Mutating a minibinder against a gammaproteobacterial phosphatase-domain protein

The starting design was a 64-residue, three-helix minibinder, modelled against a tyrosine specific protein phosphatases domain-containing protein from Gammaproteobacteria.

Starting design: RRKTVPELQAIFARYSSEELRQMAAHLRGRLQASEEVDPDLWKTFVILAIEVIRRARAAARRRQ

Target, possibly one domain of the full protein: MKKPIKCCYWVVPGKVLAGEHPVGVGKLASSENLDALKEAAVTTFIDLTGEPEGLASYASLLDGQAYHRFSITNIATPRSPDITTAILDLIDQQATKEGVVYIHCRGGVGRTGTIIGCWLTRQGFKGANALLQLNKLWLQNPKSAESESPETKQQKDYILSWKENFDESSAIKWVSPSLSFIE

Modelled complex:
């Protein structure tokens, strides 16, 4: 699927997009990427940055799109598992609806990768498999030539230790009628 | 023909939570075995997994 901006990746094609801050900072600040995201049917923005970072506010530039801030300190992990759970629930809600959710931090690498890694854990990619699946998706982003996602050991360990608060017992009969609905 | 999200949800509604968990585990295995992400398989898996999670959370709430 075509990417609406350069430094992003489709987490779920046509539903969940992850990337860098849509406006940027200072003299390089521009609405070009924000406009492209709107044209790509982004209806919900999840901003992982905090006000102390000094990034250009874009919430006032939105025209009917939802904006949610879940601040995570730069190069760190969420302060509470409740914050992570709320973000993951919002992603799941949007993946079943019309429109696109765009999730970002400053660079779209560390904090964004931490959240997507936890989301993949929720989807059943356990332990290192969540990091492997994340990095398959991350390859869409040109920044993957320079770094992994997420950036730090602390962030990777957060993903590796992430636990969902519900029972996943799986000792059951295999469903054999094929998966014909998948084609 | 590719399925829409509502079509996938309608299909999944016909299966038990146990059946959906097994279907999700099967698709996840296929996705993990592949070096590239098949977008259609990935979408199908994600919508299925979301339904599995939704049912698991509803069941946990009923036990309280």
């Amino acid at each position: 699927m075509k990417k609406p901006i350069k430094c992003c990746y489709w987490v779920v094609p046509g539903k969940v997009l992850a990337g860098e801050h849509p406006v940027g900072v200072g003299k390089l600040a521009s609405s070009e990427n924000l406009d492209a995201l709107k044209e790509a049917a982004v209806t919900t923005f999840i901003d992982l940055t905090g006000e102390p970072e000094g990034l250009a506010s874009y919430a006032s530039l939105l025209d009917g799109q939802a904006y949610h801030r879940f601040s995570i300190t730069n190069i760190a992990t969420p302060r509470s598992p409740d914050i992570t759970t709320a973000i993951l629930d919002l992603i799941d809600q949007q993946a079943t609806k019309e429109g696109v959710v765009y999730i970002h931090c400053r660079g779209g690498v560390g904090r964004t990768g931490t959240i997507i890694g936890c989301w993949l854990t929720r989807q059943g990619f356990k332990g290192a498999n969540a990091l492997l699946q994340l990095n398959k998706l991350w390859l869409q982003n040109p920044k993957s030539a320079e770094s992994e996602s997420p950036e730090t050991k602390q962030q990777k360990d957060y993903i590796l230790s992430w636990k969902e608060n519900f029972d996943e017992s799986s000792a059951i009969k295999w469903v054999s009628p094929s998966l014909s609905f998948i084609e | 023909r590719r399925k829409t999200v509502p079509e996938l949800q309608a299909i999944f509604a016909r299966y038990s939570s146990e059946e959906l968990r097994q279907m999700a585990a099967h698709l996840r295995g296929r996705l993990q075995a592949s070096e590239e992400v098949d977008p259609d398989l990935w979408k199908t898996f994600v919508i299925l997994a979301i339904e599995v999670i939704r049912r698991a959370r509803a069941a946990a709430r009923r036990r309280q």

Binder helix 3 lay across target V11, V12 and the helices carrying D89, D92 and W119 to Q123. Helix 2 and the loop after it reached target F125 and K136, and all three helices met the target's C-terminal stretch between W174 and I182.

All structures were computed, and calculation rather than experiment decided whether a mutation strengthened, weakened or maintained binding. Each step was compared with the reference, meaning the best design up to that point.

1. For Q9→G, the model expected binding to fall. Q9, in binder helix 1, had only grazed target T96, and glycine made no lasting contact. With so little contact to lose, the cost may have come from glycine's flexibility, which tends to destabilize helices.

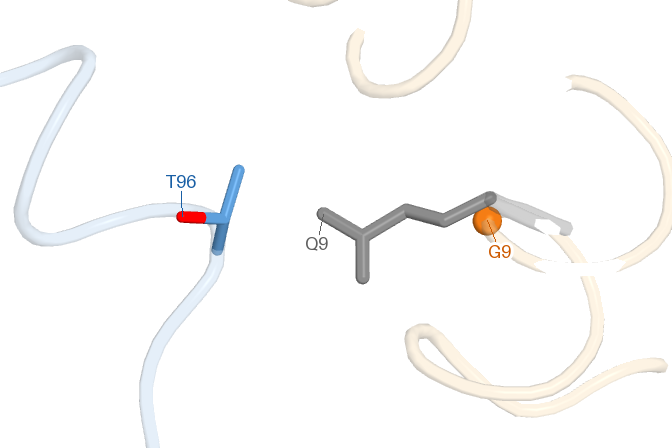
Q9→G near target T96, with the old side chain in gray, the new residue in orange and target residues in blue. Dashes in these pictures mark polar contacts in a single prediction; some don't hold up in repeat predictions, and the text doesn't count them.

2. R57→I was a large predicted loss for binding. In helix 3, R57 had formed a salt bridge with target D89 and rested against target F166, despite the nearby positive charge of target R122. The mutant could not be placed reliably on the target, so its contacts were unknown. Isoleucine cannot pair with an aspartate, which offered a likely explanation.

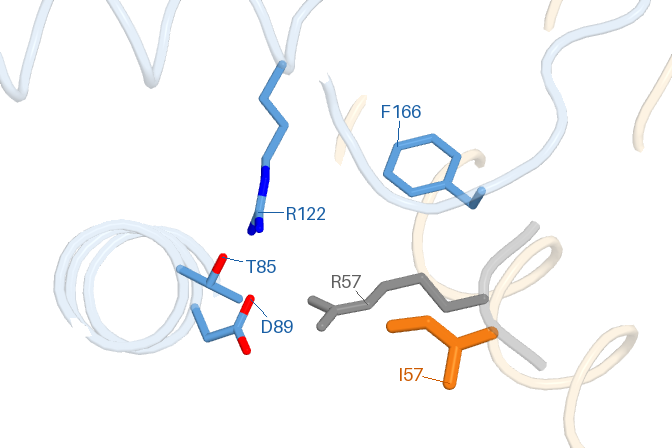
R57→I, overlaid on the earlier design's pose, with target T85, D89, R122 and F166.

3. Versus the reference, H26→M was predicted to bind about equally well. Both side chains leaned on target L179 from helix 2, suggesting that this contact did not need a ring. Binder K3 and Q22 gained hydrogen bonds to the target backbone at F181 and V175, respectively, without evident benefit. The starting design remained the reference.

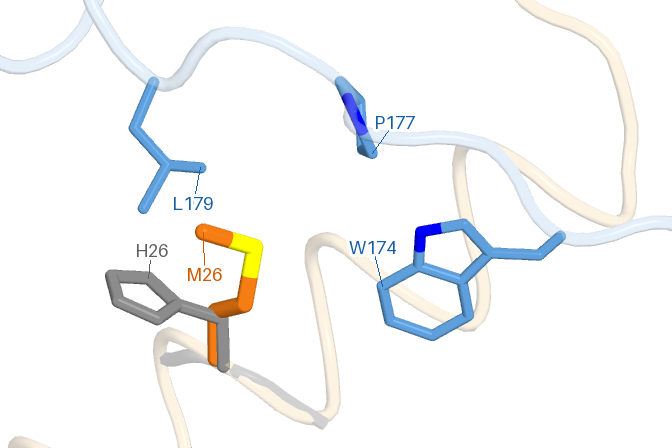
H26→M with target W174, P177 and L179.

4. Our calculations indicated that I53→R strongly favored complex formation. The isoleucine in helix 3 had lain against target R122 and F166. Arginine gave up F166 but formed a salt bridge with target D92 and hydrogen bonds to target Q123 and the R122 backbone. These polar interactions apparently outweighed the cost of approaching the like charge on target R122. The mutant became the reference.

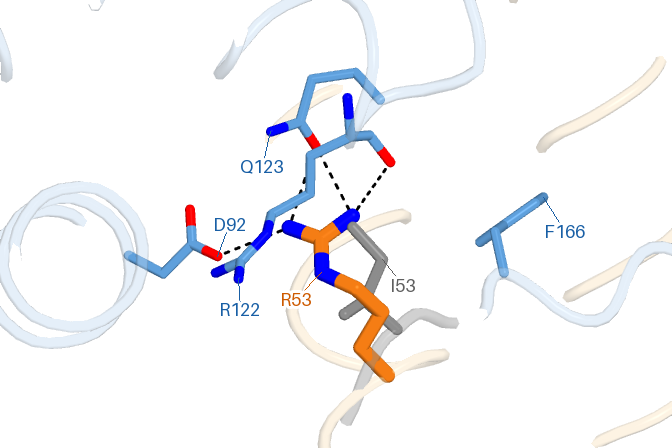
I53→R with target D92, R122, Q123 and F166.

5. F45→Y left predicted affinity about as it was. The ring, on helix 3, stayed against target Q123 and F125, and its new hydroxyl hydrogen-bonded to the Q123 backbone. Binder R28 lost its own bond to that backbone, so one donor may simply have replaced another. The mutation was not kept.

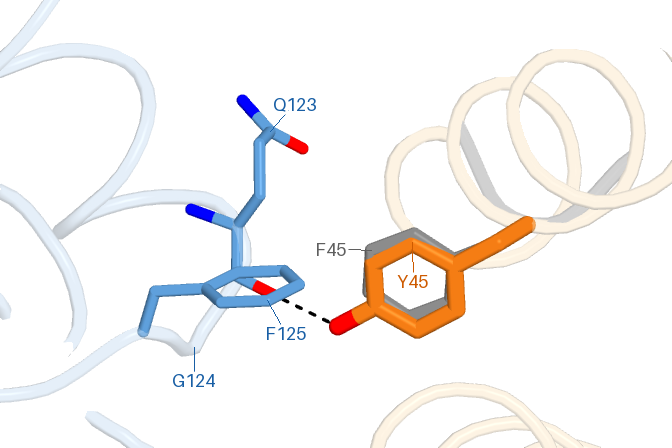
F45→Y with target Q123, G124 and F125.

6. When R53→M was modelled, it appeared to impair binding severely. Methionine touched target F166 but made neither the salt bridge to target D92 nor the hydrogen bonds to target R122 and Q123. A long, flexible side chain seemed insufficient here without the charged, hydrogen-bonding tip.

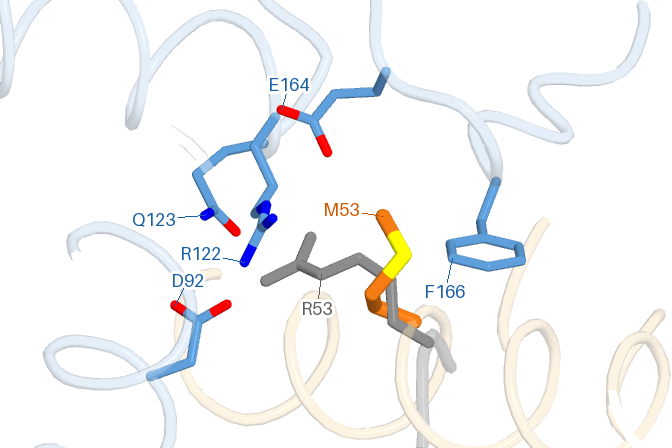
R53→M with target D92, R122, Q123 and F166.

7. For R28→M, binding was expected to drop. Methionine preserved the contact of helix 2 with target G124 and F125 but could not supply arginine's hydrogen bond to the target Q123 backbone. Binder L31 also lost its backbone bond to target K136, and binder W42 and F45 lost touch with target Q133 and F125, respectively. R28 may therefore have helped seat the surrounding patch.

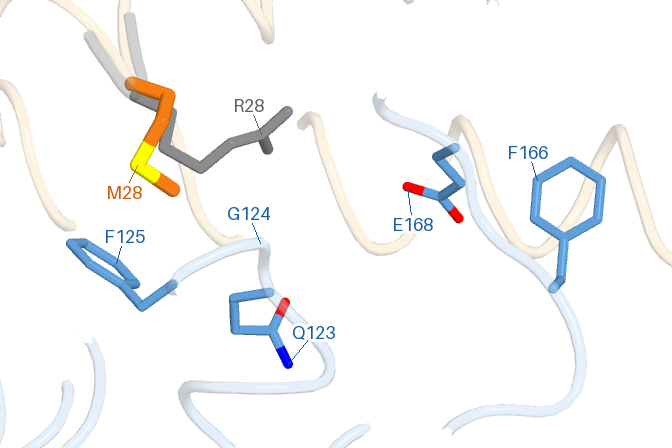
R28→M with target Q123, G124 and F125.

8. R53→S was a large computed loss for binding. Serine, far shorter than arginine, contacted only target F166, leaving the polar links to target D92, R122 and Q123 unmade. New contacts elsewhere, including binder A49 with target Q123 and binder A56 with target F166, evidently did not compensate.

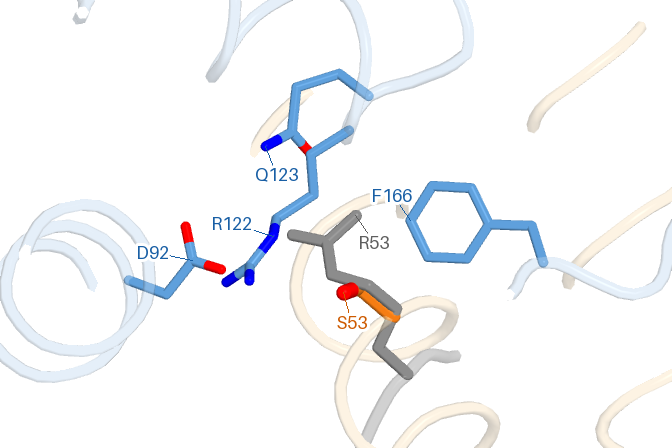
R53→S with target D92, R122, Q123 and F166.

9. Against the reference, R53→Q was predicted to bind much worse. Glutamine retained the hydrogen bonds to target Q123 and the R122 backbone, but being neutral it formed no salt bridge with target D92. Binder V5 and W42 also slipped away from target K15 and W119. Taken with isoleucine, methionine and serine, this pointed to the charge pair as arginine's main contribution.

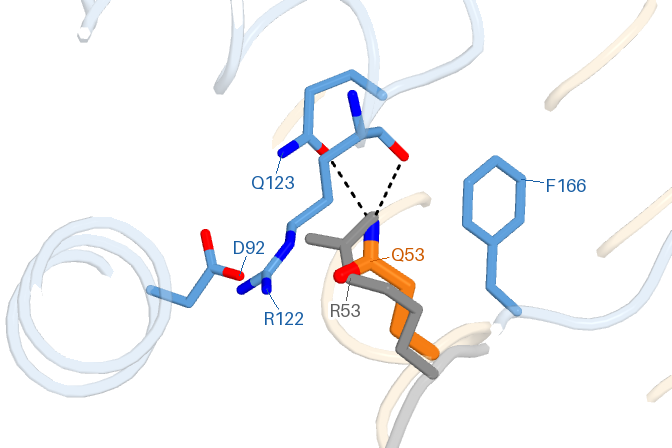
R53→Q with target D92, R122, Q123 and F166.

10. The calculations indicated that V46→T disfavored complex formation. Threonine, similar to valine in shape, met the same target residues from helix 3, V12 and W119, while binder W42 lost contact with W119. A hydroxyl is costly to strip of water, and these largely nonpolar neighbors probably offered little in return.

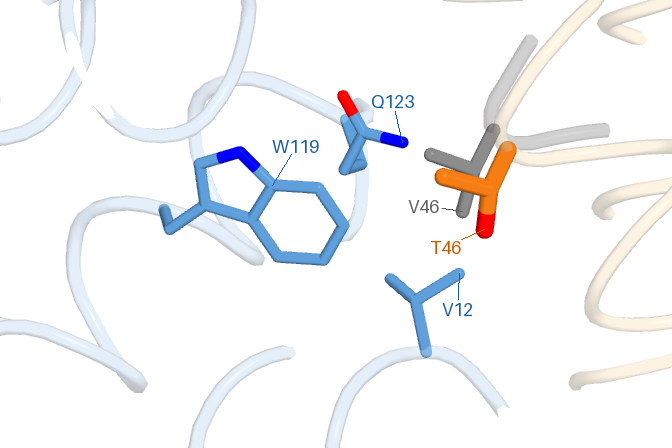
V46→T with target V12, W119 and Q123.

11. E18→Q left computed affinity essentially unchanged. The glutamate in helix 2 had hydrogen-bonded to target S169, whereas glutamine found no stable partner. That bond to a target loop seemed to be worth little, as is common where water can substitute. The reference kept E18.

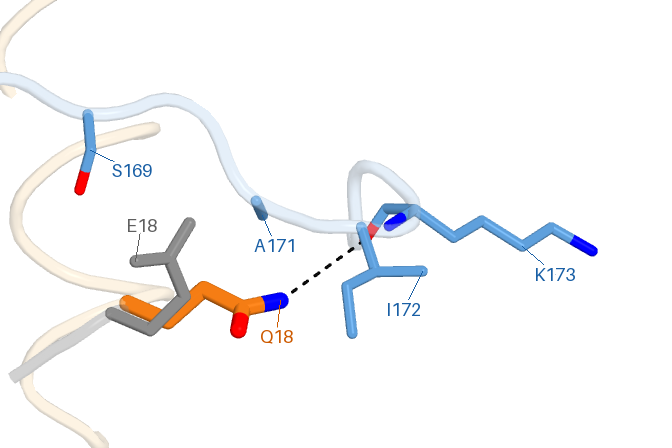
E18→Q with target S169, A171, I172 and K173.

12. As modelled, E19→K appeared to impair binding. E19, in helix 2, had no persistent contact with the target, and lysine only brushed target P177. Binder V5 lost contact with target K15, but the contacts gave no clear reason for the cost of this charge reversal.

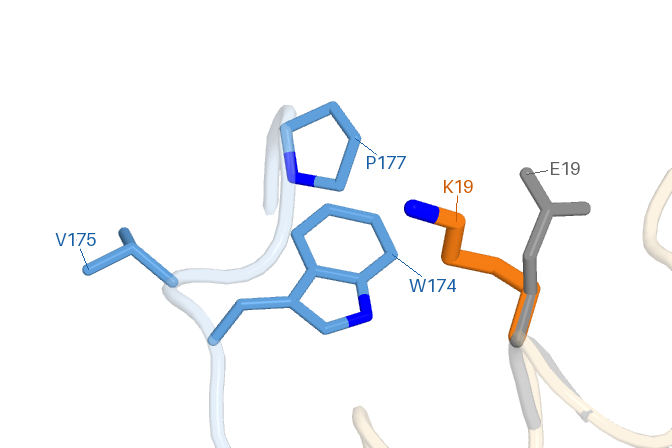
E19→K with target W174, V175 and P177.

13. For S34→H, the model expected binding to fall sharply. This residue, in the loop between binder helices 2 and 3, hydrogen-bonded to target K136 through its backbone both before and after. Binder W42 parted from target Q133, and binder V5 from target K15. The local contacts did not explain so large an effect, though the bulkier histidine may have suited the loop's shape poorly.

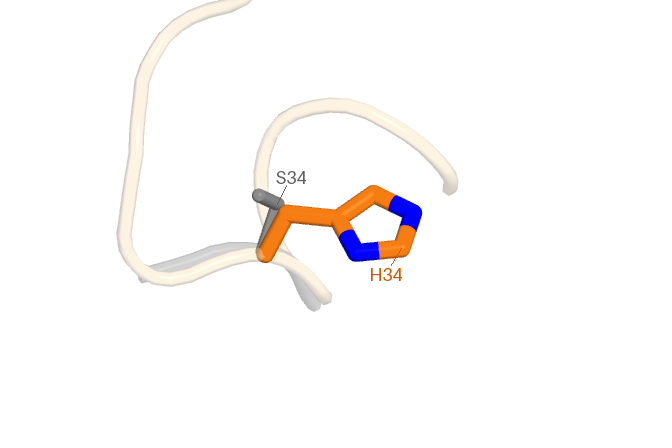
S34→H, with no target residue near enough to be drawn.

14. W42→Y was a major loss for predicted binding. From helix 3, tryptophan had spanned target W119, L120, F125, Q133 and L137 while hydrogen-bonding to the target V11 backbone. Tyrosine lay against target V11, V12 and F125 and lacked that bond. The smaller ring probably could neither fill the pocket nor put a donor where the indole NH had been.

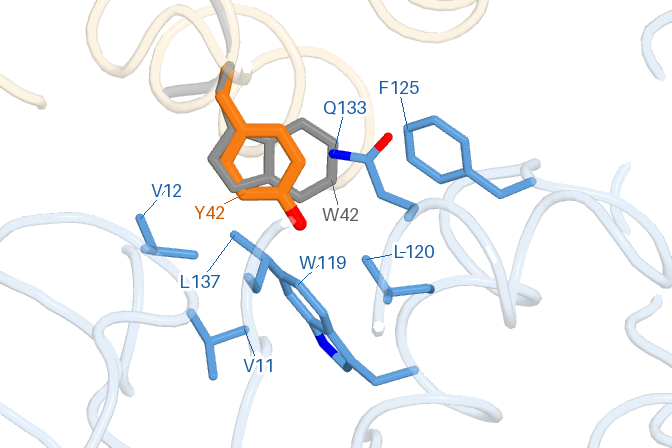
W42→Y with target V11, V12, W119, L120, F125, Q133 and L137.

15. Compared with the reference, R21→K was predicted to bind about as well. Arginine in helix 2 had skimmed target D167 and S169, and lysine settled against D167. This peripheral site seemed to accept either positive side chain, and the mutation was not carried forward.

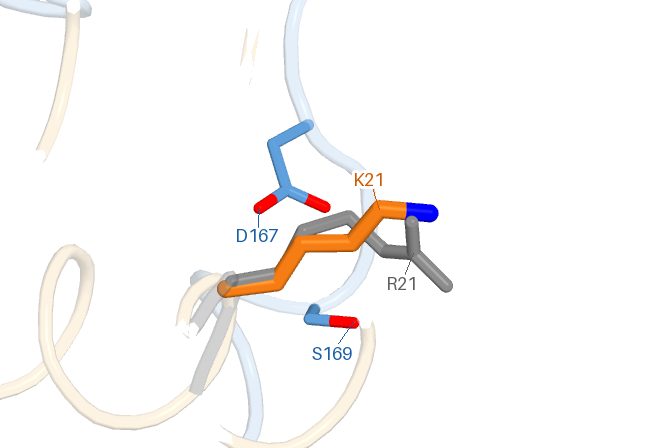
R21→K with target D167 and S169.

16. Our calculations indicated that L41→F strongly disfavored complex formation. Both side chains contacted target I182 from helix 3, but binder V37 lost its contact with target L137. The larger, more rigid ring may have displaced the neighboring binder loop, although that small visible change hardly accounted for the size of the effect.

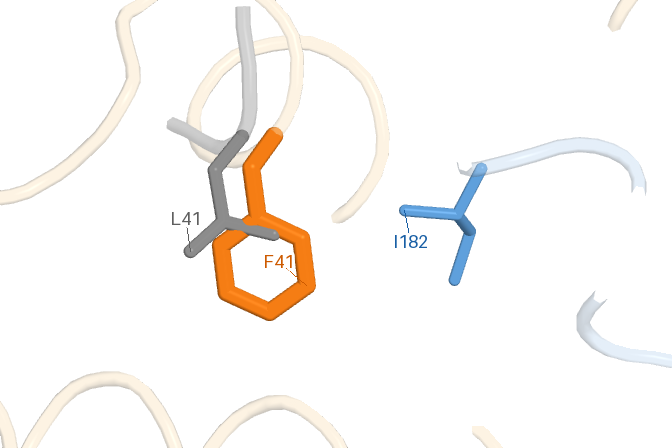
L41→F with target I182.

17. K43→Y improved predicted affinity for the target. The lysine in helix 3 had made only glancing contact with target V12 and P13. Tyrosine lay against target K15, which binder V5 no longer touched. An aromatic ring suits a lysine's long side chain, and removing a positive charge near target K15 may also have helped. The mutant became the reference.

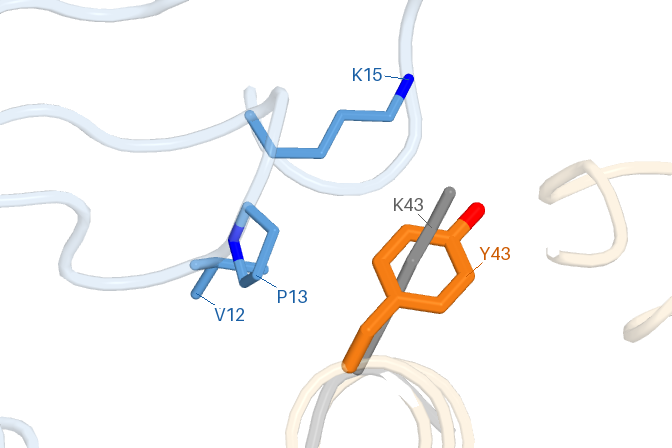
K43→Y with target V12, P13 and K15.

The best design overall carried I53→R and K43→Y. It was predicted to bind far better than the starting design, and its interface was modelled with confidence.

Final design: RRKTVPELQAIFARYSSEELRQMAAHLRGRLQASEEVDPDLWYTFVILAIEVRRRARAAARRRQ

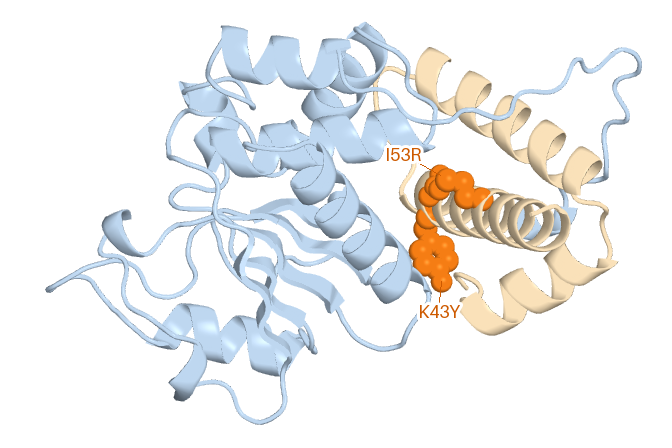
The final complex, with the target in pale blue, the binder in pale orange and the mutated side chains Y43 and R53 as orange spheres.

Against this target, the predictions favored a helix 3 with a nonpolar anchor at one end and positive charges at the other. The anchor called for tryptophan at binder position 42, filling the pocket around target L120 and F125 and bonding to the target V11 backbone. Around it, the binder did better with leucine than phenylalanine at 41, tyrosine than lysine at 43, and valine than threonine at 46. At the charged end, arginines at binder 53 and 57 paired with target D92 and D89. Outside that helix, the predictions favored arginine at binder 28, bonding to the target Q123 backbone, and the small serine at binder 34.

The changes to avoid, by the same predictions, were neutralizing any of those arginines, shrinking binder W42, adding bulk at binder 34 or 41, making binder 46 polar, and placing glycine at binder 9 or lysine at binder 19. Binder positions 18, 21, 26 and 45 each tolerated the one substitution tried, and extra hydrogen bonds alone did not guarantee better predicted binding.